# Mutational analysis of an antibody Fv designed against a bacterial acylphosphatase

Target, bacterial acylphosphatase: MDGSTRFLVSGKVQGVCFRAATRDEALRLGLRGHARNLPDGRVEVLAAGDSALIDRLAAWLRHGPPHARVDRVARSPADPGEAGADFSIG

Starting Fv, numbered sequentially along each chain: VH: EVQLVQSGAEVKKPGSSVKVSCKASGYTFTSYIMSWVRQAPGQGLEWMGEIYSRYGTIYYAQKFQGRVTITADESTSTAYMELSSLRSEDTAVYYCARQGNRRGFALDYWGQGTLVTVSS VL: NFMLTQPHSVSESPGKTVTISCTRSSGKINKKLLQWYQQRPGSAPTTVIYRGDKRPSGVPDRFSGSIDSSSNSASLTISGLKTEDEADYYCQSLDLDNYSVVFGGGTKLTVL

Co-folded model of the target and the binder:
């Protein structure tokens, strides 16, 4: 069953390879979307694809790469049309 | 050309430890997961764990938790698997295998295998 | 945790078609998490199918994979069997709940 989810990730998540690590994990899971730095210091992650694999990405995001400190992961439904065919970093 | 070259065969006594190395070449070592899979004589494949050295992420199969340690040395592009408290049922060929991100969870390149024999 | 159950052995004549099954014991089988490996005697395994039905380059198109959701199983089909196809075949998937890689028990294919 396919879905589309937005995650807003708070903490020490910029400048610590968070977006690159997220892309690597999402690509392994076959998910489309993006990981983007926001001006307020958060990272926005959009993930579209198999809902069980989106849930796996959600679990991974709670920890991230070793130099990140993840304080909060807020998730909300997203429009599947927001995700392109790949998984990009912005 | 991607290559995974493992250390040579070992004969060990019960209760000891073994550390198998896997030297990678032909790709950016830190960009790929390295997995360890063993195969007892005449038996099937058994996943032991994996390391994603770029991020320091390590997972162990529950069966081996507490006995297996997986590490990597980025400067030599070498992964290691150490299994402690060896028993005769640990006699197996131990493989390292690489996982890319373009083919899901497929192990796309395998080392030649390292036979570890545990006997008195 | 779940198991992937394969027949212990299958046999078939050259030129014929064989299908090897892989049944997941609990939880839904997921095509994107499902791989097949071929292992010839004395050699390391090689990937013949990834993500349920995709072939790596160099794998002949007579190898194909499929998923049957109703039986919660995957199948590897080899048509036009050749003697070189005689090998052990393993399915593999991922346990999402307890992150681990799970292999099937393996199937010995004999080409008579």
């Amino acid at each position: 069953m396919d879905g589309s989810t937005r995650f807003l990730v708070s903490g020490k998540v910029q400048g610590v390879c968070f977006r690159a690590a997220t892309r690597d994990e999402a690509l392994r899971l076959g998910l489309r979307g993006h990981a983007r730095n926001l001006p307020d210091g958060r990272v926005e992650v959009l993930a579209a694809g198999d809902s069980a694999l989106i849930d796996r990405l959600a679990a991974w995001l709670r920890h991230g790469p070793p130099h990140a400190r993840v304080d909060r992961v807020a998730r909300s439904p997203a429009d599947p049309g927001e995700a392109g065919a790949d998984f990009s970093i912005g | 050309e991607v290559q995974l070259v493992q250390s040579g065969a070992e004969v060990k006594k019960p209760g000891s430890s073994v550390k198998v190395s896997c030297k990678a070449s032909g790709y950016t070592f830190t960009s790929y997961i390295m997995s360890w899979v063993r195969q007892a004589p005449g038996q099937g494949l058994e996943w032991m764990g994996e390391i994603y050295s770029r991020y320091g992420t390590i997972y162990y199969a529950q069966k081996f938790q507490g006995r297996v340690t997986i590490t990597a040395d980025e400067s030599t592009s070498t992964a290691y698997m150490e299994l402690s408290s060896l028993r005769s049922e640990d006699t197996a060929v131990y493989y390292c295998a690489r996982q890319g991100n373009r083919r899901g969870f497929a192990l796309d390149y395998w080392g030649q295998g390292t036979l570890v024999t545990v006997s008195s | 945790n779940f198991m992937l159950t394969q027949p212990h052995s299958v046999s078939e004549s050259p030129g014929k078609t064989v299908t090897i099954s892989c049944t997941r014991s609990s939880g839904k089988i997921n095509k994107k998490l499902l791989q097949w490996y071929q292992q010839r005697p004395g050699s390391a395994p090689t990937t013949v199918i990834y993500r349920g039905d995709k072939r790596p380059s160099g794998v002949p198109d007579r190898f194909s994979g499929s998923i049957d959701s109703s039986s919660n199983s995957a199948s590897l089909t080899i048509s036009g069997l050749k003697t070189e196809d005689e090998a052990d075949y393993y399915c593999q998937s991922l346990d999402l709940d307890n992150y681990s890689v799970v292999f099937g028990g393996g199937t010995k294919l004999t080409v008579l």

All structures and outcomes were computed by structure prediction, and none was measured in the laboratory.

## Round 1: heavy Y52N and F105V

The Fv carrying heavy Y52N and F105V was predicted to bind far more loosely than its parent, the starting design. In the parent, heavy Y52 lay against target D24 and hydrogen-bonded to it, while heavy F105 rested on target R28 and L29. The variant could not be placed reliably on the target. Shrinking two aromatic side chains probably removed important packing, but their effects could not be separated.

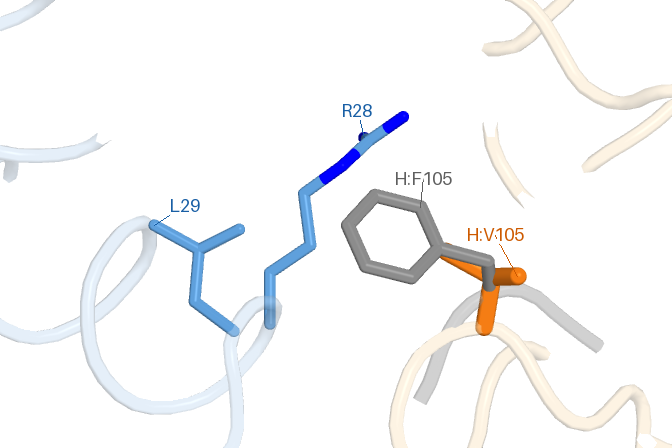
Heavy F105V, with the old side chain in gray, the new one in orange, and target R28 and L29 in blue. The close-ups each come from a single predicted structure, whose polar contacts are dashed; the text follows the consensus of the predictions, so the two can differ.

## Round 2: light N30S

With light N30S, the modelled grip on the target was much worse. Light N30, in CDR-L1, had formed a hydrogen bond with target D50. Serine can also donate a hydrogen bond but may have been too short to reach the carboxylate, although no dependable complex was available to confirm this.

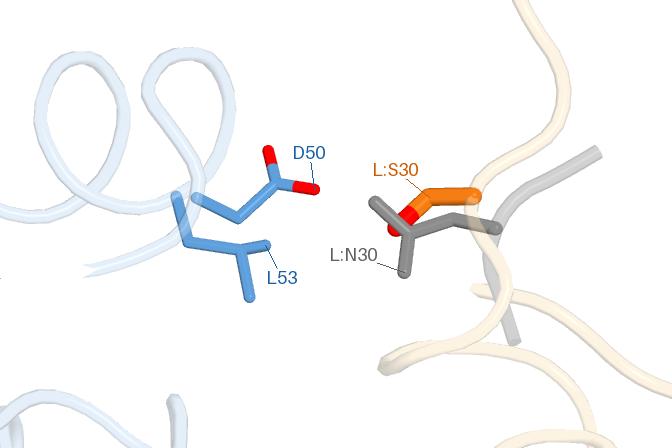
Light N30S beside target D50 and L53.

## Round 3: light L96E

Predicted binding after light L96E was far weaker. The CDR-L3 leucine had leaned against target R56. Glutamate might in principle pair with that arginine, yet the variant had no well-defined binding mode, suggesting that nonpolar contact mattered more here than complementary charge.

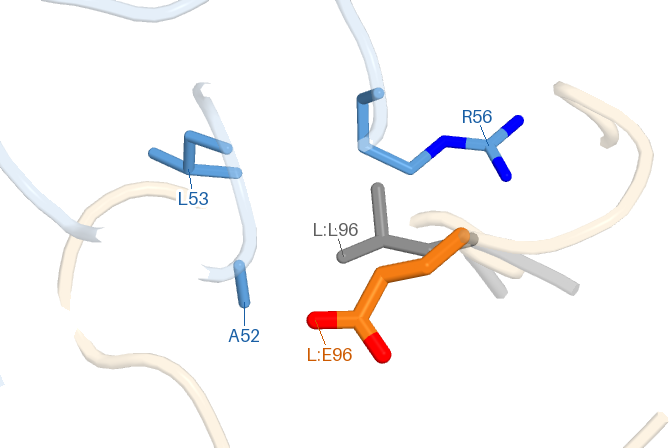
Light L96E with target A52, L53 and R56.

## Round 4: light N30K and Y99W

The variant with light N30K and Y99W was predicted to bind about as tightly as the parent. Light K30 lay against target D50 and replaced the asparagine's hydrogen bond with a salt bridge. Light W99 packed against target R56, whereas the tyrosine had only grazed target R28 and R56. Light K32 also gained a hydrogen bond to the backbone of target G30. These added contacts brought no net advantage, and the starting design remained the parent.

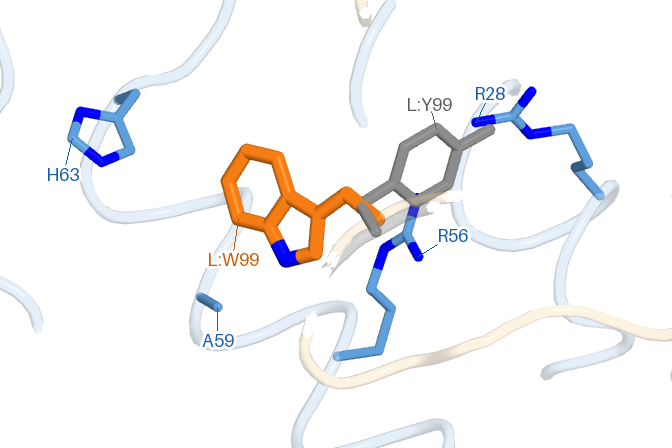
Light Y99W with target R28, R56, A59 and H63.

## Round 5: heavy N101P and light K28S

With heavy N101P and light K28S, the Fv was predicted to grip the target better, and both mutations were carried forward. In CDR-H3, heavy N101 had rested on target L27, whereas the proline formed a backbone-to-backbone hydrogen bond with target R28. Heavy Y55 gained a hydrogen bond to the backbone of target A20, and heavy R54 came near the like-charged target R23.

Light residue 28 made no lasting contact as either lysine or serine. Proline may have helped by restricting the loop to a suitable shape, but neither mutation was tested alone.

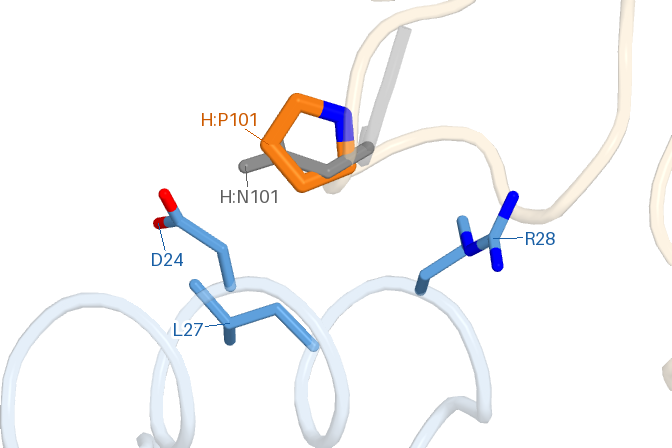
Heavy N101P beside target D24, L27 and R28.

## Round 6: heavy Y55T

Computed binding after heavy Y55T was much weaker than that of the new parent. The CDR-H2 tyrosine had covered target C17 and A21 and hydrogen-bonded to target D24 and to the backbone of target A20 and A21. No reliable complex emerged with threonine, which keeps a hydroxyl but probably lacked the reach and surface to span these residues.

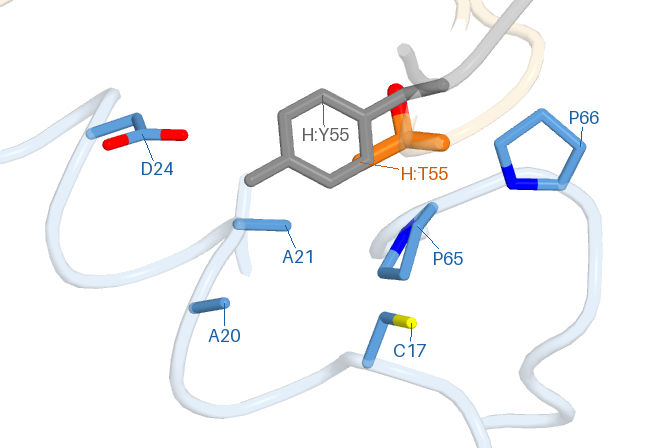
Heavy Y55T with target C17, A20, A21, D24, P65 and P66.

## Round 7: heavy E50D and Q99L

The Fv bearing heavy E50D and Q99L was expected to bind far more loosely. Both original residues had engaged target R28, heavy E50 through a salt bridge from CDR-H2 and heavy Q99 through a hydrogen bond from CDR-H3. Aspartate keeps the charge on a shorter side chain, and the leucine side chain cannot hydrogen-bond. Either change could have deprived the arginine of a partner, though the variant's position on the target was too uncertain to tell.

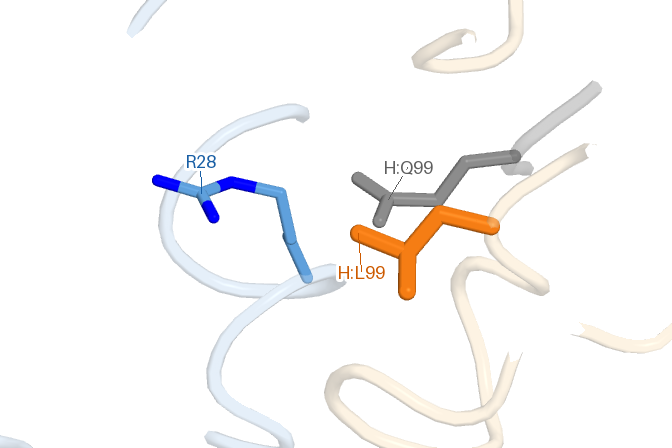
Heavy Q99L beside target R28.

## Round 8: heavy G100Y

With heavy G100Y, the predicted grip improved, and this variant became the parent. Neither glycine nor tyrosine at this CDR-H3 position touched the target consistently. The new contacts lay elsewhere: light R51 hydrogen-bonded to the backbone of target R28, and light L96 met target L53. Direct contact therefore did not explain the gain. Replacing a flexible glycine may have steadied the loop or adjusted its fit against the light chain.

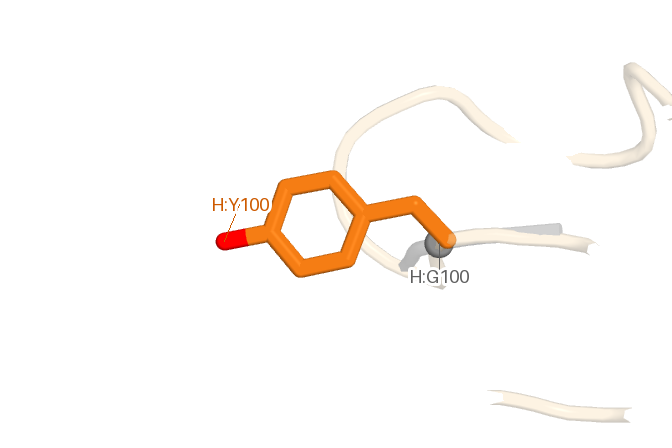
Heavy G100Y, with no target residue near enough to be drawn.

## Round 9: heavy F105R

Binding after heavy F105R was predicted to be far weaker. The CDR-H3 phenylalanine had lain across target R28 and L29, and the variant gave no trustworthy bound structure. Arginine was presumably a poor match because it both removed a flat nonpolar surface and put a positive charge beside target R28.

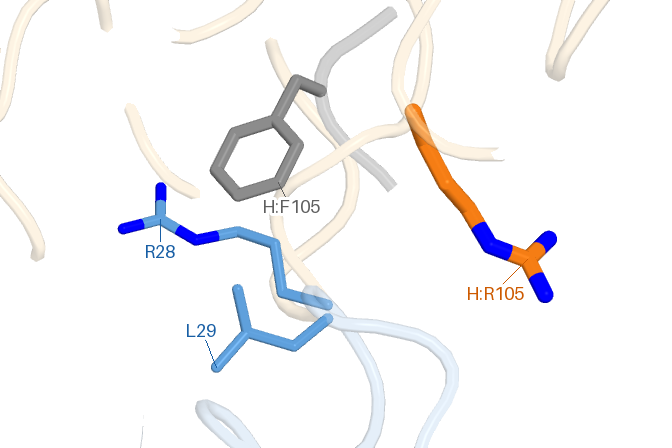
Heavy F105R, laid onto the parent's pose, with target R28 and L29.

## Round 10: heavy P101I

The heavy P101I variant was modelled as binding much more loosely. In the parent, heavy P101 both packed against target R28 and shared a backbone hydrogen bond with it. Isoleucine is also nonpolar, yet the variant did not settle into a clear orientation. This suggested that the compact ring or constrained backbone of proline mattered more than hydrophobicity alone.

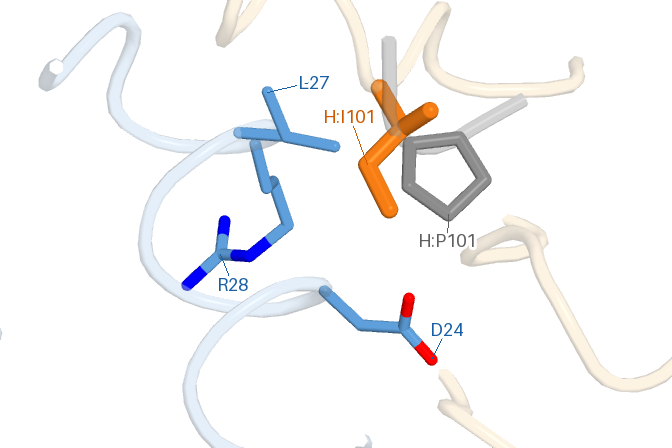
Heavy P101I with target D24, L27 and R28.

## Round 11: light Y99I

With light Y99I, the computed grip was far worse. In this parent, light Y99 in CDR-L3 hydrogen-bonded to target R28 and lay against target R56, and isoleucine kept only the latter contact. Heavy R102 also traded its salt bridge with target D86 for one with target D24, approaching the positively charged target R23. The lost hydrogen bond and this rearrangement may both have contributed. Tryptophan had been tolerated in the double mutant of round 4, so a large aromatic ring may also have mattered.

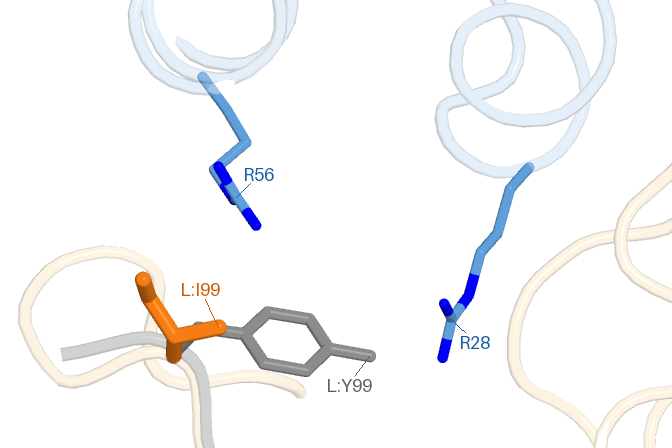
Light Y99I beside target R28 and R56.

## Round 12: heavy Y55A

Modelled binding after heavy Y55A was much weaker. The tyrosine had contacted target C17, A20, A21 and D24, with a hydrogen bond to the last. As with threonine, the variant could not be positioned with confidence, probably because a methyl group left most of this patch uncovered.

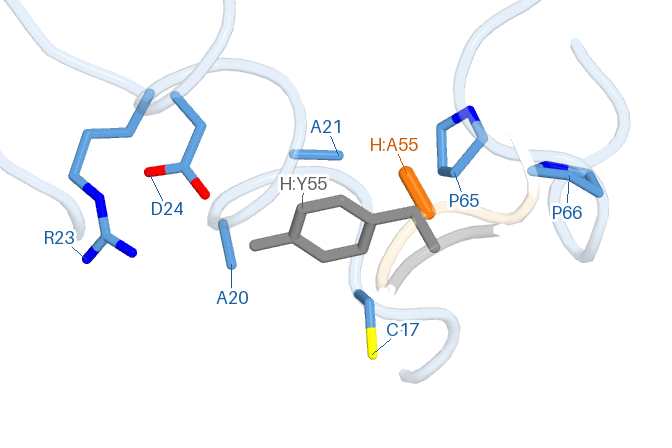
Heavy Y55A, superimposed on the parent's pose, with target residues including C17, A20, A21 and D24.

## Round 13: heavy Y52K

The Fv with heavy Y52K was predicted to bind far more loosely. Heavy Y52, in CDR-H2, had supplied both packing and a hydrogen bond to target D24. Although lysine offered an opposite charge to that aspartate, no convincing complex resulted. A flexible, charged chain apparently could not substitute for the ring.

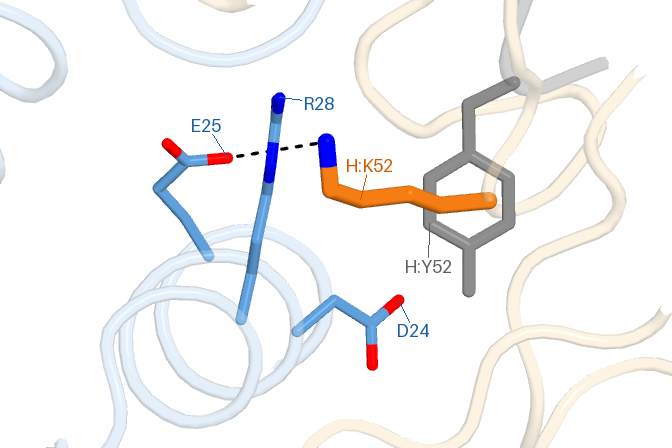
Heavy Y52K with target D24, E25 and R28.

## Round 14: heavy P101D

With heavy P101D, the Fv was expected to grip the target much worse. The aspartate touched target L27 and R28, but it lacked the backbone hydrogen bond to R28 and placed its negative charge near target D24. Heavy Y55 exchanged packing against target A20 for target P65, and heavy R102 came close to target R23. Charge repulsion and the missing backbone bond were plausible causes of the decline.

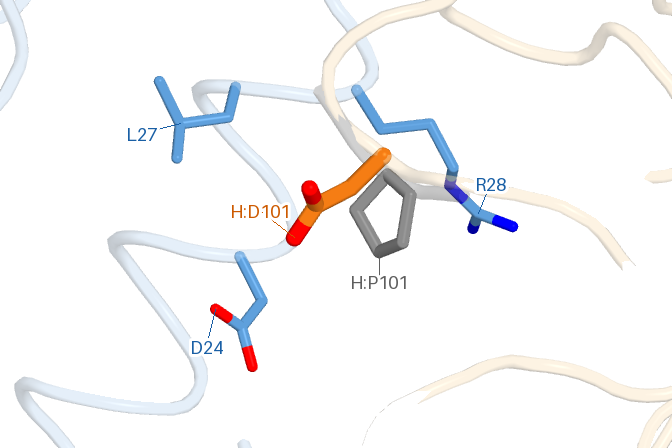
Heavy P101D beside target D24, L27 and R28.

## Round 15: heavy Y52L and light S100A

Predicted binding after heavy Y52L and light S100A was far weaker, and the bound arrangement was uncertain. Heavy Y52 had packed against and hydrogen-bonded to target D24, while light S100 in CDR-L3 had made no persistent contact. Replacing the flat ring with a branched leucine was the likelier cause, although an indirect effect of the light-chain mutation could not be excluded.

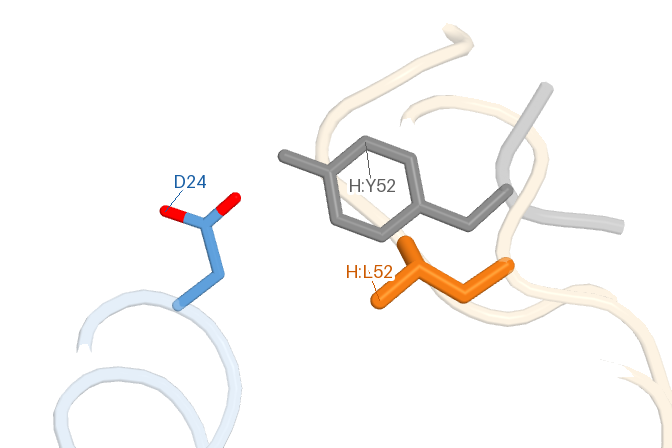
Heavy Y52L beside target D24.

## Round 16: heavy Y52F

The heavy Y52F variant was predicted to bind more tightly and became the parent. Phenylalanine gave up the hydrogen bond to target D24 but still lay against that residue, and heavy P101 now packed there too. The hydroxyl was thus dispensable, and its removal may have allowed a closer fit. Together with the variants carrying asparagine, lysine or leucine here, this pointed to the aromatic ring as the useful feature.

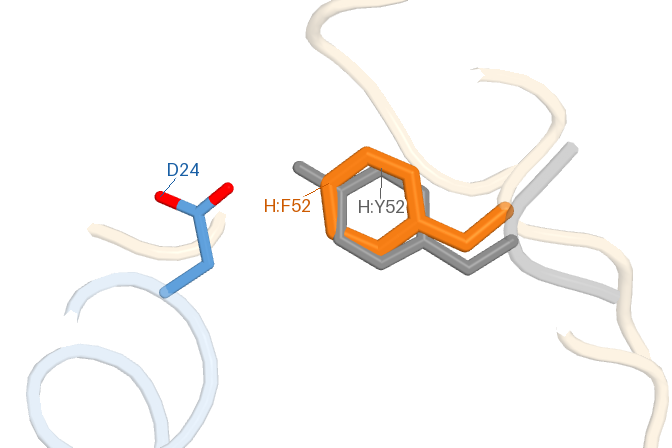
Heavy Y52F beside target D24.

## Round 17: heavy Y55K and T57M

With heavy Y55K and T57M, the modelled grip was far worse, and the parent was retained. Heavy Y55 had covered target C17, A20, A21 and D24, hydrogen-bonding to D24 and the A20 backbone, while nearby heavy T57 only brushed target P66. The variant's contacts could not be assigned reliably. Loss of the tyrosine would fit the threonine and alanine results, but the methionine's share was unknown.

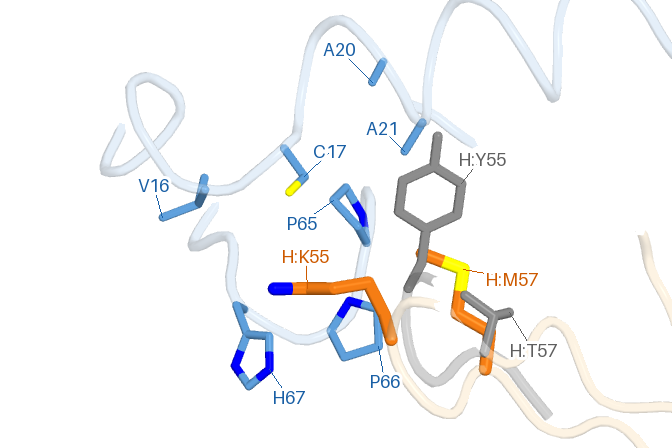
Heavy Y55K and T57M, laid onto the parent's pose, with target residues including C17, A20, A21 and P66.

## Best design and preferences of the target

The best design was that of round 16, which carried heavy Y52F, G100Y and N101P together with light K28S. Its predicted binding was far stronger than that of the starting design, and its interface was modelled with confidence.

Final Fv: VH: EVQLVQSGAEVKKPGSSVKVSCKASGYTFTSYIMSWVRQAPGQGLEWMGEIFSRYGTIYYAQKFQGRVTITADESTSTAYMELSSLRSEDTAVYYCARQYPRRGFALDYWGQGTLVTVSS VL: NFMLTQPHSVSESPGKTVTISCTRSSGSINKKLLQWYQQRPGSAPTTVIYRGDKRPSGVPDRFSGSIDSSSNSASLTISGLKTEDEADYYCQSLDLDNYSVVFGGGTKLTVL

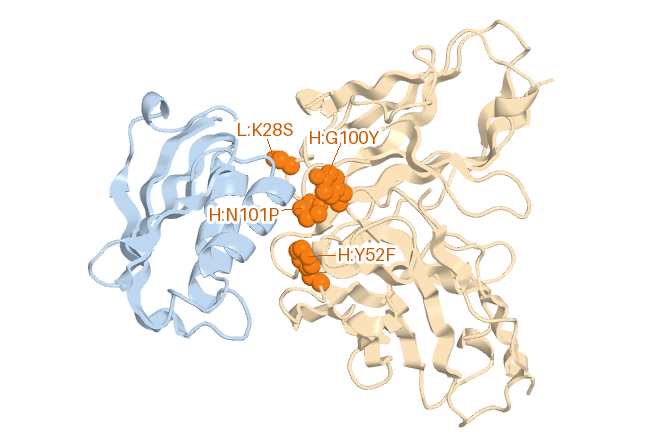
The final complex, with the target in pale blue, the Fv in pale orange, and side chains that differ from the start as orange spheres.

The predictions favored a binder that surrounded the helical target residues D24 and R28. Target R28 was best served by the acidic heavy E50, hydrogen-bonding partners at heavy Q99 and light Y99, and nonpolar surfaces at heavy I33 and F105. Its backbone was held by light R51 and by heavy residue 101, where proline was preferred. Around target D24, the predictions favored two aromatic rings: phenylalanine at heavy 52 and tyrosine at heavy 55, the latter extending over target C17, A20 and A21.

Beyond this core, light K32, L33 and L96 packed against target L53, light L96 also met target R56, and heavy R102 paired with target D86. Tyrosine was favored over glycine at heavy 100 despite making no steady contact. Asparagine was favored over serine at light 30, although its hydrogen bond to target D50 was not among the final contacts.

The predictions argued against small or nonaromatic side chains at heavy 52, 55 and 105, isoleucine at light 99, and isoleucine or aspartate at heavy 101. They also disfavored trading a packing side chain for a charged one at heavy 52 or light 96, even though the neighboring target residue carried the opposite charge.